Target, the translationally-controlled tumor protein homolog from Amniota: MIIYRDCISQDEMFSDIYKITEVANGLCLEVEGKMVSRKEGEIDDALIGGNASAEGPEGDGTEATVITGVDIVMNHHLQETSFTKESYKKYIKDYMKSIKARLEETKPERVKPFMTGAAEQVKHILGNFKNYQFFVGENMNPDGMVGLLDFREDGVTPYMIFFKDGLEMEKC

Starting design, a 65-residue minibinder: QPPVTDEEVMEALRRASRIYKRMRKRGASEEELRRARELFQRMNAAYGDPEGYRRAKAGLDRLAQ

This is the structural model for those sequences.
Amino acid sequence: MIIYRDCISQDEMFSDIYKITEVANGLCLEVEGKMVSRKEGEIDDALIGGNASAEGPEGDGTEATVITGVDIVMNHHLQETSFTKESYKKYIKDYMKSIKARLEETKPERVKPFMTGAAEQVKHILGNFKNYQFFVGENMNPDGMVGLLDFREDGVTPYMIFFKDGLEMEKC
Amino acid sequence: QPPVTDEEVMEALRRASRIYKRMRKRGASEEELRRARELFQRMNAAYGDPEGYRRAKAGLDRLAQ
């Protein structure tokens, strides 16, 4: 299994269990998910007579609330955040500088394609700004990457967009 | 009311992220973690809103105690 980590925060953003497509001439990865519903207590279906040291919750017979969401977001504990166009412009300028500096040290041939492609991608993002939801990694590092969530034209199939040059692949 | 600079907002967000990580490691309740996430989001959206920023930061400072 391959884990894709934010190279800045080291937070796990997604894995190779999804359909992953390169888009924007290899600048971005498009990760297709699906809407799922889970009961809040469902991870506790192994509660079988109670561990006597597991105190606190009164969960005996309590009706669990159903949570609906994007599997990518739920599986990797991505945290929704919000931006105005102004705050996103400030964020993305600093983010692009950070990735550029890393590419200069590790993959200098990627610097020009990244900076040119990212500038064009930012124009596209700003032109469709209200269509996106924004997600950060589990630890909410403000210098790290922001993944974008949108839906296919069918209105029900979610997908996320990440800058490929901001990801590190980890084989587990 | 003095304006809040972009640099001040970013430093506060970095502090908020560190506080959140410590809260998770200490086993803070889900309610406390949810509150911290909400304050982070308000602070992140508060560019150009000094009053909103100060309220969010004060809330986060209370959670860090």
């Amino acid at each position: 299994m391959i884990i894709y980590r934010d190279c800045i925060s080291q937070d796990e953003m997604f894995s190779d269990i999804y359909k992953i497509t390169e888009v924007a001439n290899g600048l971005c990865l498009e990760v297709e998910g699906k809407m799922v519903s889970r009961k809040e207590g469902e991870i506790d279906d192994a509660l079988i007579g109670g561990n006597a040291s597991a105190e606190g919750p009164e969960g005996d017979g309590t009706e669990a609330t159903v949570i609906t969401g994007v599997d990518i977001v739920m599986n990797h504990h991505l945290q929704e955040t919000s931006f105005t166009k102004e705050s996103y412009k400030k964020y993305i300028k600093d983010y692009m500088k950070s990735i550029k500096a890393r590419l200069e040290e590790t993959k200098p041939e990627r610097v020009k394609p990244f900076m040119t492609g990212a500038a064009e991608q930012v124009k596209h993002i700003l032109g469709n700004f209200k269509n996106y939801q924004f997600f950060v990694g589990e630890n909410m590092n403000p210098d790290g990457m922001v993944g974008l969530l949108d839906f296919r034209e069918d209105g029900v199939t979610p997908y996320m967009i990440f800058f490929k040059d901001g990801l590190e692949m980890e084989k587990c | 009311q003095p304006p809040v600079t972009d640099e001040e907002v970013m430093e506060a967000l970095r502090r908020a992220s560190r506080i959140y990580k410590r809260m998770r490691k200490r086993g803070a309740s889900e309610e406390e973690l949810r509150r911290a996430r909400e304050l982070f989001q308000r602070m992140n959206a508060a560019y150009g809103d000094p009053e909103g920023y100060r309220r969010a930061k004060a809330g986060l400072d209370r959670l860090a105690q």

The site had two main parts, the target's loop from Glu138 to Asp143 and a stretch running from Gln79 into a helix bearing Ser87 and Lys90. Binder helix 1 lay along the loop, helix 2 reached both parts, and Tyr47, just past helix 2, met the target helix. Below, residues numbered up to 65 are the binder's and higher ones are the target's. All structures and binding effects here were computed, and none was measured in an experiment.

The first mutant changed tyrosine 47 to phenylalanine and was computed to be about neutral. Without its hydroxyl, the ring still rested against Ser87 but lost Lys90. Elsewhere, Ser17 gained a hydrogen bond to the Met140 backbone and Gln41 packed against Glu80, which may have offset the loss. The starting sequence remained the working design, the base and comparison for the next mutant.

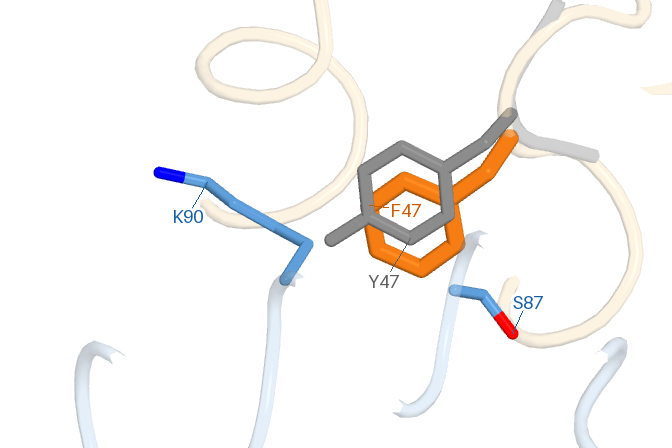
Tyrosine 47 to phenylalanine near target Ser87 and Lys90, with the old side chain gray, the new one orange and target residues blue. Dashes in these pictures mark polar contacts in a single prediction; the description keeps to bonds found in a majority of the models.

Changing arginine 24 to glutamine was computed to be unfavorable. From helix 1, the arginine had made a salt bridge with Glu138 and a hydrogen bond to Asn139, whereas the mutant could not be placed reliably on the target. Glutamine can hydrogen bond, but it is shorter and uncharged, probably a poorer match for this acidic end of the loop.

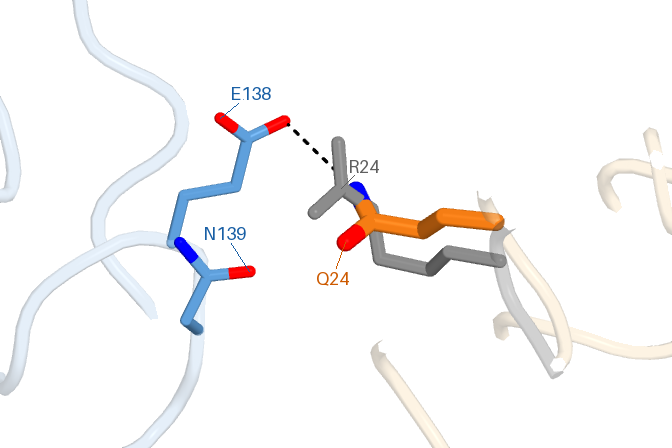
Arginine 24 to glutamine, beside target Glu138 and Asn139.

Serine 17 to histidine, phenylalanine 40 to tyrosine and asparagine 44 to serine, made together, were computed to be strongly favorable. Ser17 had hydrogen bonded only to the Asn139 backbone. His17 bonded to the backbones of Asn139 and Met140 and lay along the loop from Asn139 to Pro142, plausibly because its ring offers both polar atoms and a flat packing face. On helix 2, Tyr40 kept the phenylalanine's contacts with Met140 and Pro142. The smaller Ser44 traded a hydrogen bond to Thr81 for packing against Thr81 and Ser82, and still bonded to the Ser82 backbone. The gain came despite the loss of Asp6's salt bridge with Lys90, and no single change could be credited. All three entered the working design.

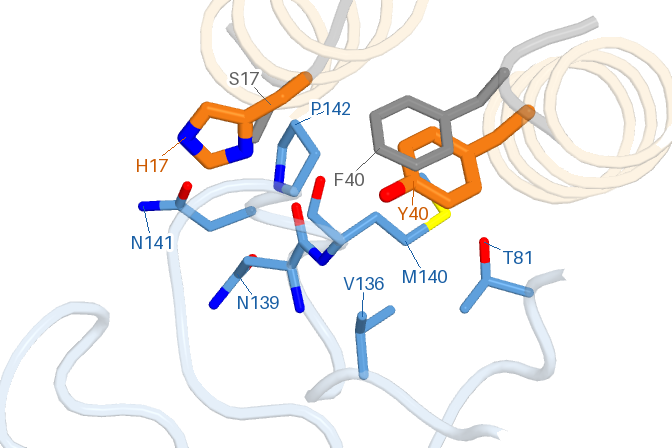
Serine 17 to histidine and phenylalanine 40 to tyrosine, by the target loop from Asn139 to Pro142.

For serine 44 to threonine, the computed effect was strongly unfavorable. The serine had nestled against Thr81 and Ser82, and with threonine no dependable complex emerged. Both residues carry a hydroxyl, so the likely problem was fitting a branching methyl group so near the backbone.

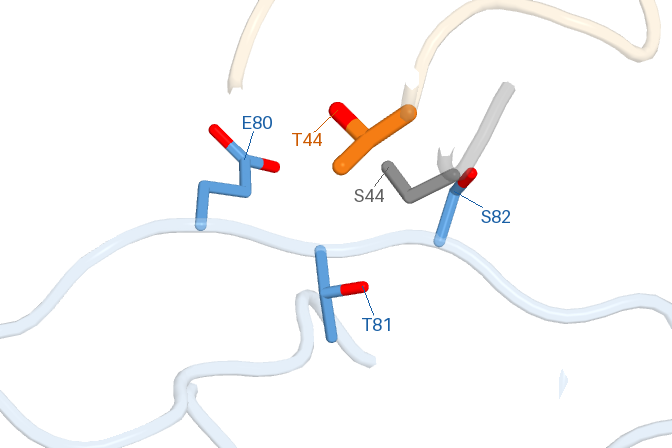
Serine 44 to threonine, facing target Glu80, Thr81 and Ser82.

Arginine 37 to tyrosine, on helix 2, was computed to be highly unfavorable. The arginine had stretched across Gln79 and Met140, but the mutant's position on the target was uncertain. A rigid ring may have been unable to follow the surface as the flexible chain had.

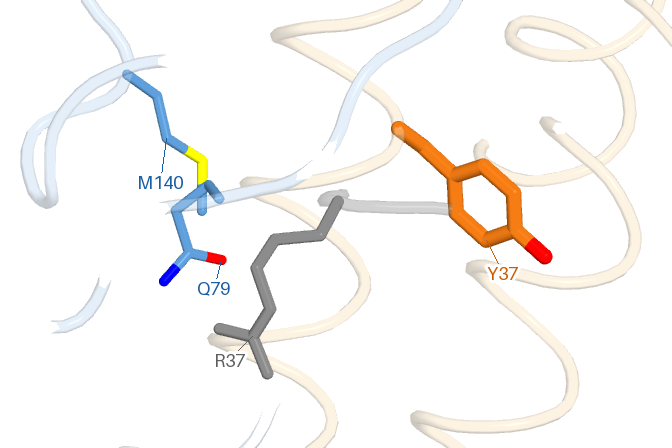
Arginine 37 to tyrosine, with target Gln79 and Met140.

The next mutant combined arginine 24 to lysine, tyrosine 40 to phenylalanine and serine 44 to asparagine, and its predicted effect was very unfavorable. Lys24 kept the hydrogen bond to Asn139, and Phe40 still covered Met140 and Pro142. Asn44 bonded to Thr81 and the Ser82 backbone without serine's packing, while Arg14 lost contact with Pro142. These modest differences did not fully explain the drop, though keeping His17 was evidently not enough to prevent it.

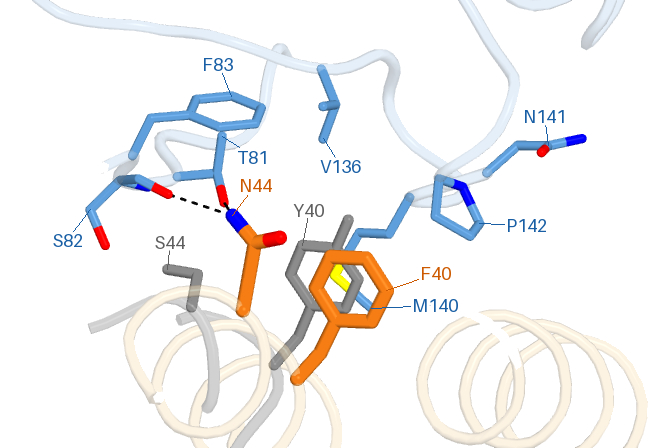
Tyrosine 40 to phenylalanine and serine 44 to asparagine, near target Thr81, Ser82, Met140 and Pro142.

Leucine 13 to tryptophan, histidine 17 to tyrosine and tyrosine 47 to leucine were jointly computed to be strongly unfavorable. The old residues had touched Pro142, the loop around Met140, and Thr84 and Ser87, respectively. No trustworthy arrangement was found for the new ones. Two larger rings on helix 1 may have crowded the loop, but their effect could not be separated from that of Leu47.

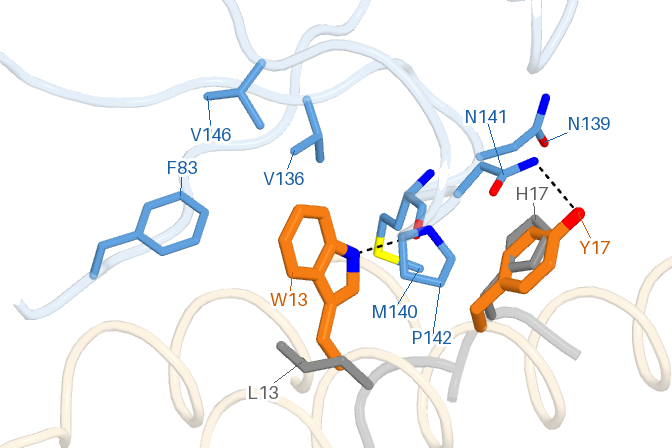
Histidine 17 to tyrosine and leucine 13 to tryptophan, around target Phe83, Asn139, Met140 and Pro142.

A mutant carrying serine 44 to asparagine, alanine 45 to glutamine and tyrosine 47 to methionine was computed to be very unfavorable. Asn44 kept the Ser82 backbone bond but packed against Phe83 instead of Thr81 and Ser82. Gln45 hydrogen bonded to Ser82, which alanine had only grazed, and Met47 touched Ser87 and Lys90 instead of Thr84 and Ser87. The new contacts apparently could not repay the loss of the snug serine, the aromatic ring, or both.

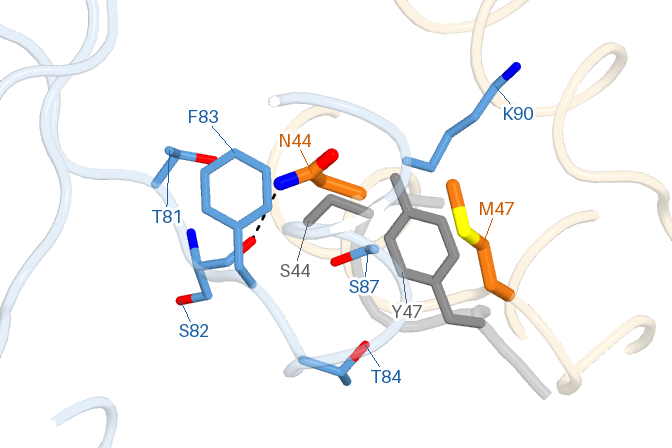
Serine 44 to asparagine and tyrosine 47 to methionine, along target Thr81 to Thr84, Ser87 and Lys90.

The prediction for histidine 17 to serine, tyrosine 40 to phenylalanine and serine 44 to arginine was strongly unfavorable. The binder shifted, with Ser17 holding only the Asn139 backbone and Phe40 reaching Met140 but not Pro142. Arg44 bonded to Thr81 and leaned on Phe83. Asp6 recovered its salt bridge with Lys90, seemingly a poor exchange for the reduced coverage of the loop.

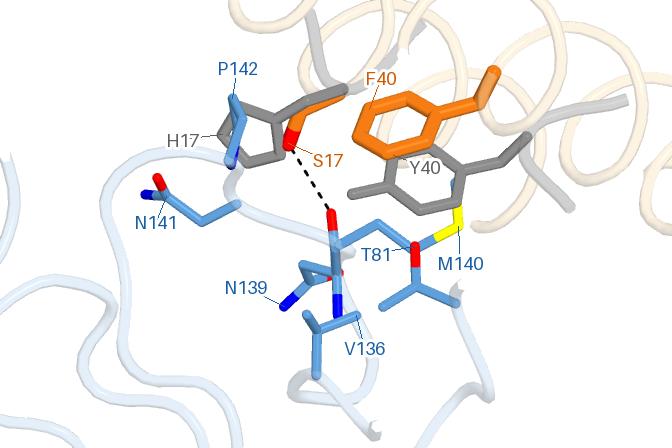
Histidine 17 to serine and tyrosine 40 to phenylalanine, opposite target Asn139 to Pro142.

Together, arginine 24 to glutamate, arginine 37 to valine and serine 44 to tyrosine were computed to be unfavorable. Glu24 lost the bond to Asn139 and found no lasting partner, perhaps repelled by Glu138. Val37 reached Gln79 but not Met140, and Tyr44 engaged Glu80 and Thr81 rather than Ser82. The binder settled in a different position, gaining contacts such as Leu13 with Val136 but breaking the salt bridge from Arg14 to Asp143.

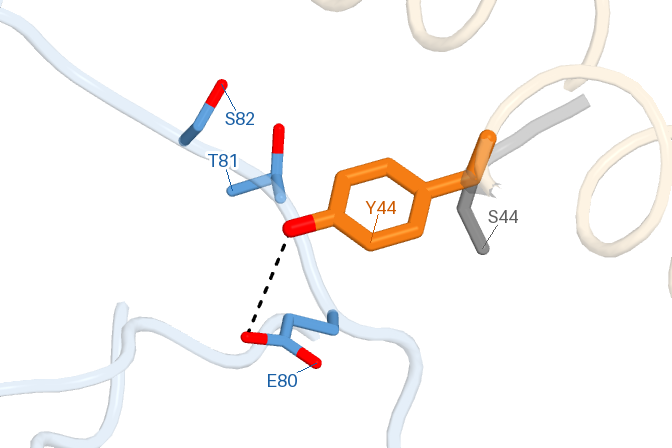
Serine 44 to tyrosine near target Glu80, Thr81 and Ser82, with the old binder overlaid on the new pose.

On helix 3, arginine 54 to tyrosine was computed to be favorable. Neither residue made a persistent contact with the target, and the only addition was Met10 touching Lys90. The contacts offered no clear explanation, although an indirect effect on the binder's fold was possible. Tyr54 joined the working design.

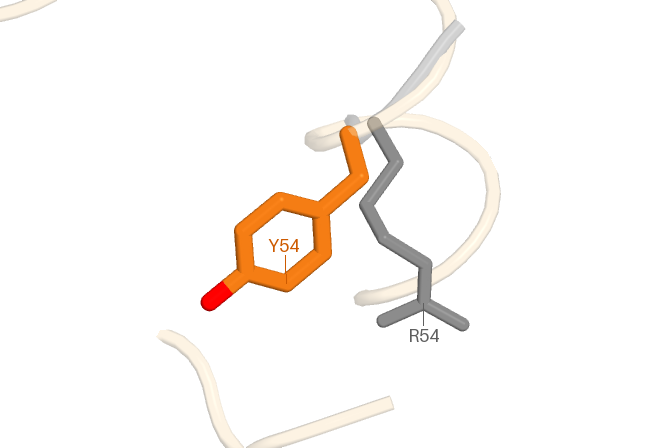
Arginine 54 to tyrosine, with no target residue near enough to show.

Tyrosine 47 to phenylalanine, tried again in this background, had a favorable computed effect. The tyrosine had been touching only Ser87, while phenylalanine also reached Phe83, and Met10 let go of Lys90. The same change had not reached Phe83 in the starting design, so the intervening changes may have positioned the ring for this hydrophobic contact. Phe47 was carried forward.

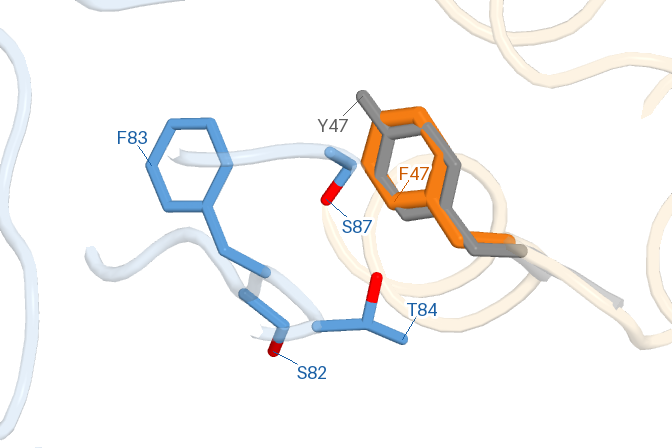
Tyrosine 47 to phenylalanine, beside target Ser82, Phe83, Thr84 and Ser87.

Changing leucine 13 to isoleucine was computed to be highly unfavorable. Leucine had rested on Pro142, and its isomer left the binder without a reliable placement. With size and hydrophobicity nearly unchanged, shape was the probable cause, since isoleucine branches closer to the backbone and suits a helix somewhat less well.

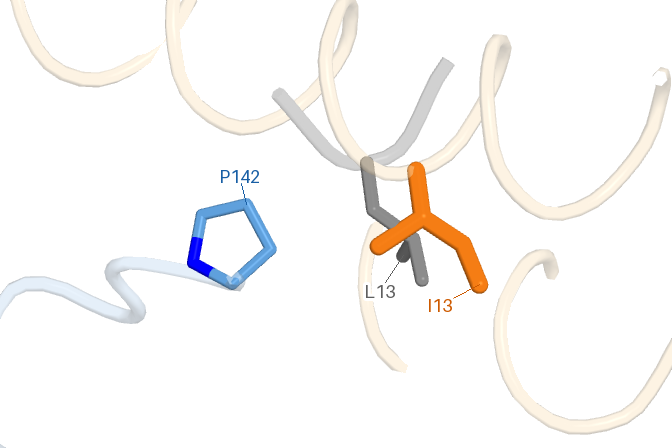
Leucine 13 to isoleucine, next to target Pro142.

Arginine 24 to leucine came out strongly unfavorable in the computation. The salt bridge to Glu138 and hydrogen bond to Asn139 gave way to a glancing touch on Asn139, and Ser44 lost its packing against Ser82. A hydrocarbon side chain presumably had little to offer these polar partners.

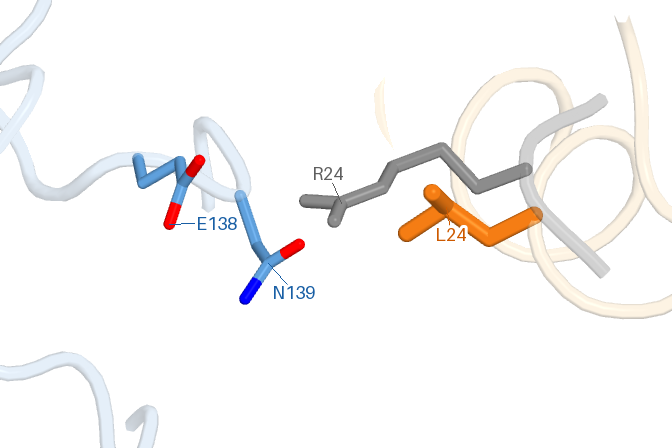
Arginine 24 to leucine, with target Glu138 and Asn139.

By itself, arginine 24 to lysine was computed to be roughly neutral. Lysine kept the Asn139 hydrogen bond without the salt bridge. Set beside glutamine, glutamate and leucine, this suggested that a long, positive donor mattered more than that particular ion pair. It also hinted that the earlier triple mutant containing Lys24 had suffered at position 40 or 44, though the background differed. The working design kept Arg24.

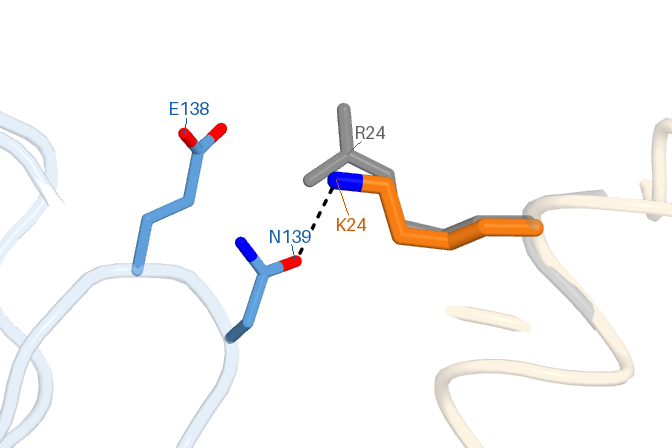
Arginine 24 to lysine, near target Glu138 and Asn139.

Combining arginine 14 to valine, tyrosine 40 to methionine and serine 44 to threonine was computed to be very unfavorable. The old residues had supplied the Asp143 salt bridge, a ring over Met140 and Pro142, and hydrogen bonds to Thr81 and Ser82. The mutant gave no convincing complex. Thr44 alone had already done similar damage, so little could be concluded about the other two changes.

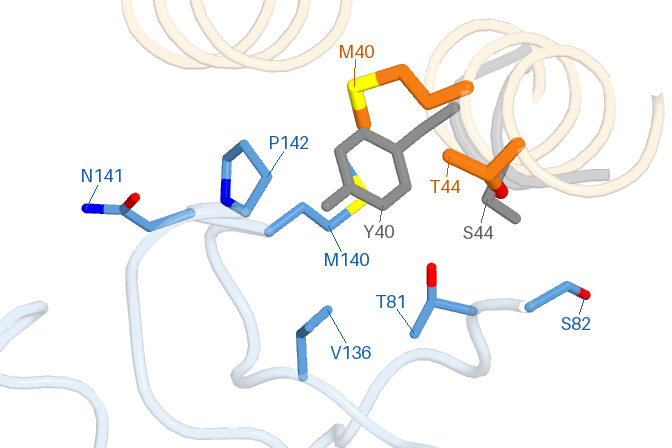
Tyrosine 40 to methionine and serine 44 to threonine, overlaid on the earlier pose near target Thr81, Ser82, Met140 and Pro142.

With arginine 14 to isoleucine, histidine 17 to glutamine and phenylalanine 47 to tyrosine, the computed result was strongly unfavorable. The binding arrangement was too uncertain to assign new contacts. The mutant had given up the charge facing Asp143, the ring along Asn139 to Pro142 and the phenylalanine that reached Phe83, and any of these could have contributed.

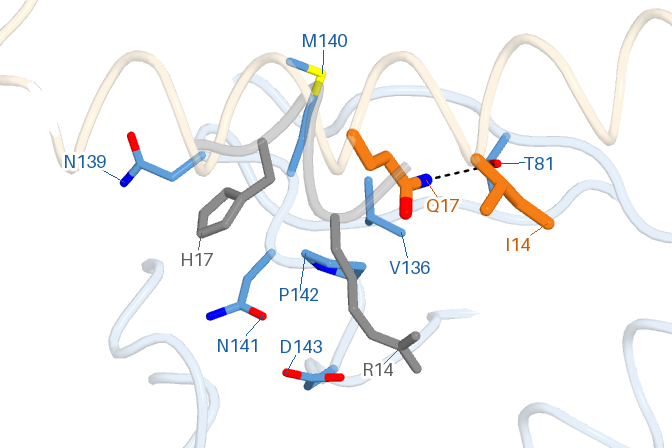
Histidine 17 to glutamine and arginine 14 to isoleucine, along target Asn139 to Asp143.

The best design overall carried His17, Tyr40, Ser44, Phe47 and Tyr54. It was computed to be far more favorable than the start, with a confidently predicted interface.

Its sequence: QPPVTDEEVMEALRRAHRIYKRMRKRGASEEELRRARELYQRMSAAFGDPEGYYRAKAGLDRLAQ

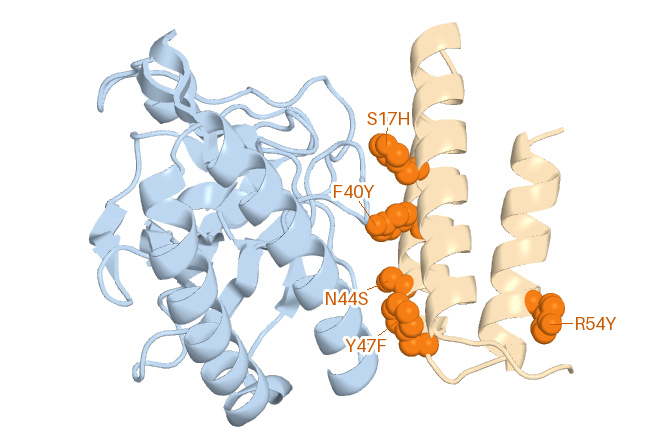
The final complex, with the target pale blue, the binder pale orange and side chains that differ from the start as orange spheres.

For this target, the predictions favored close coverage of the Glu138 to Asp143 loop: histidine at 17 bonding to its backbone, leucine at 13 on Pro142, and aromatic rings at 20 and 40 over Met140. Long, positive side chains suited the loop's acidic ends, with arginine at 14 and arginine or lysine at 24. Across the rest of the site, they favored a flexible arginine at 37 spanning Gln79 and Met140, a small serine at 44 against Thr81 and Ser82, and, in that setting, phenylalanine at 47 against Phe83 and Ser87. Tyr54 helped without a steady target contact. Position 20 was never varied, and 14, 17 and 40 changed only in combinations, so those preferences were less certain. The clearest things to avoid were beta-branched residues at 13 and 44, tyrosine at 37 and loss of the positive charge at 24.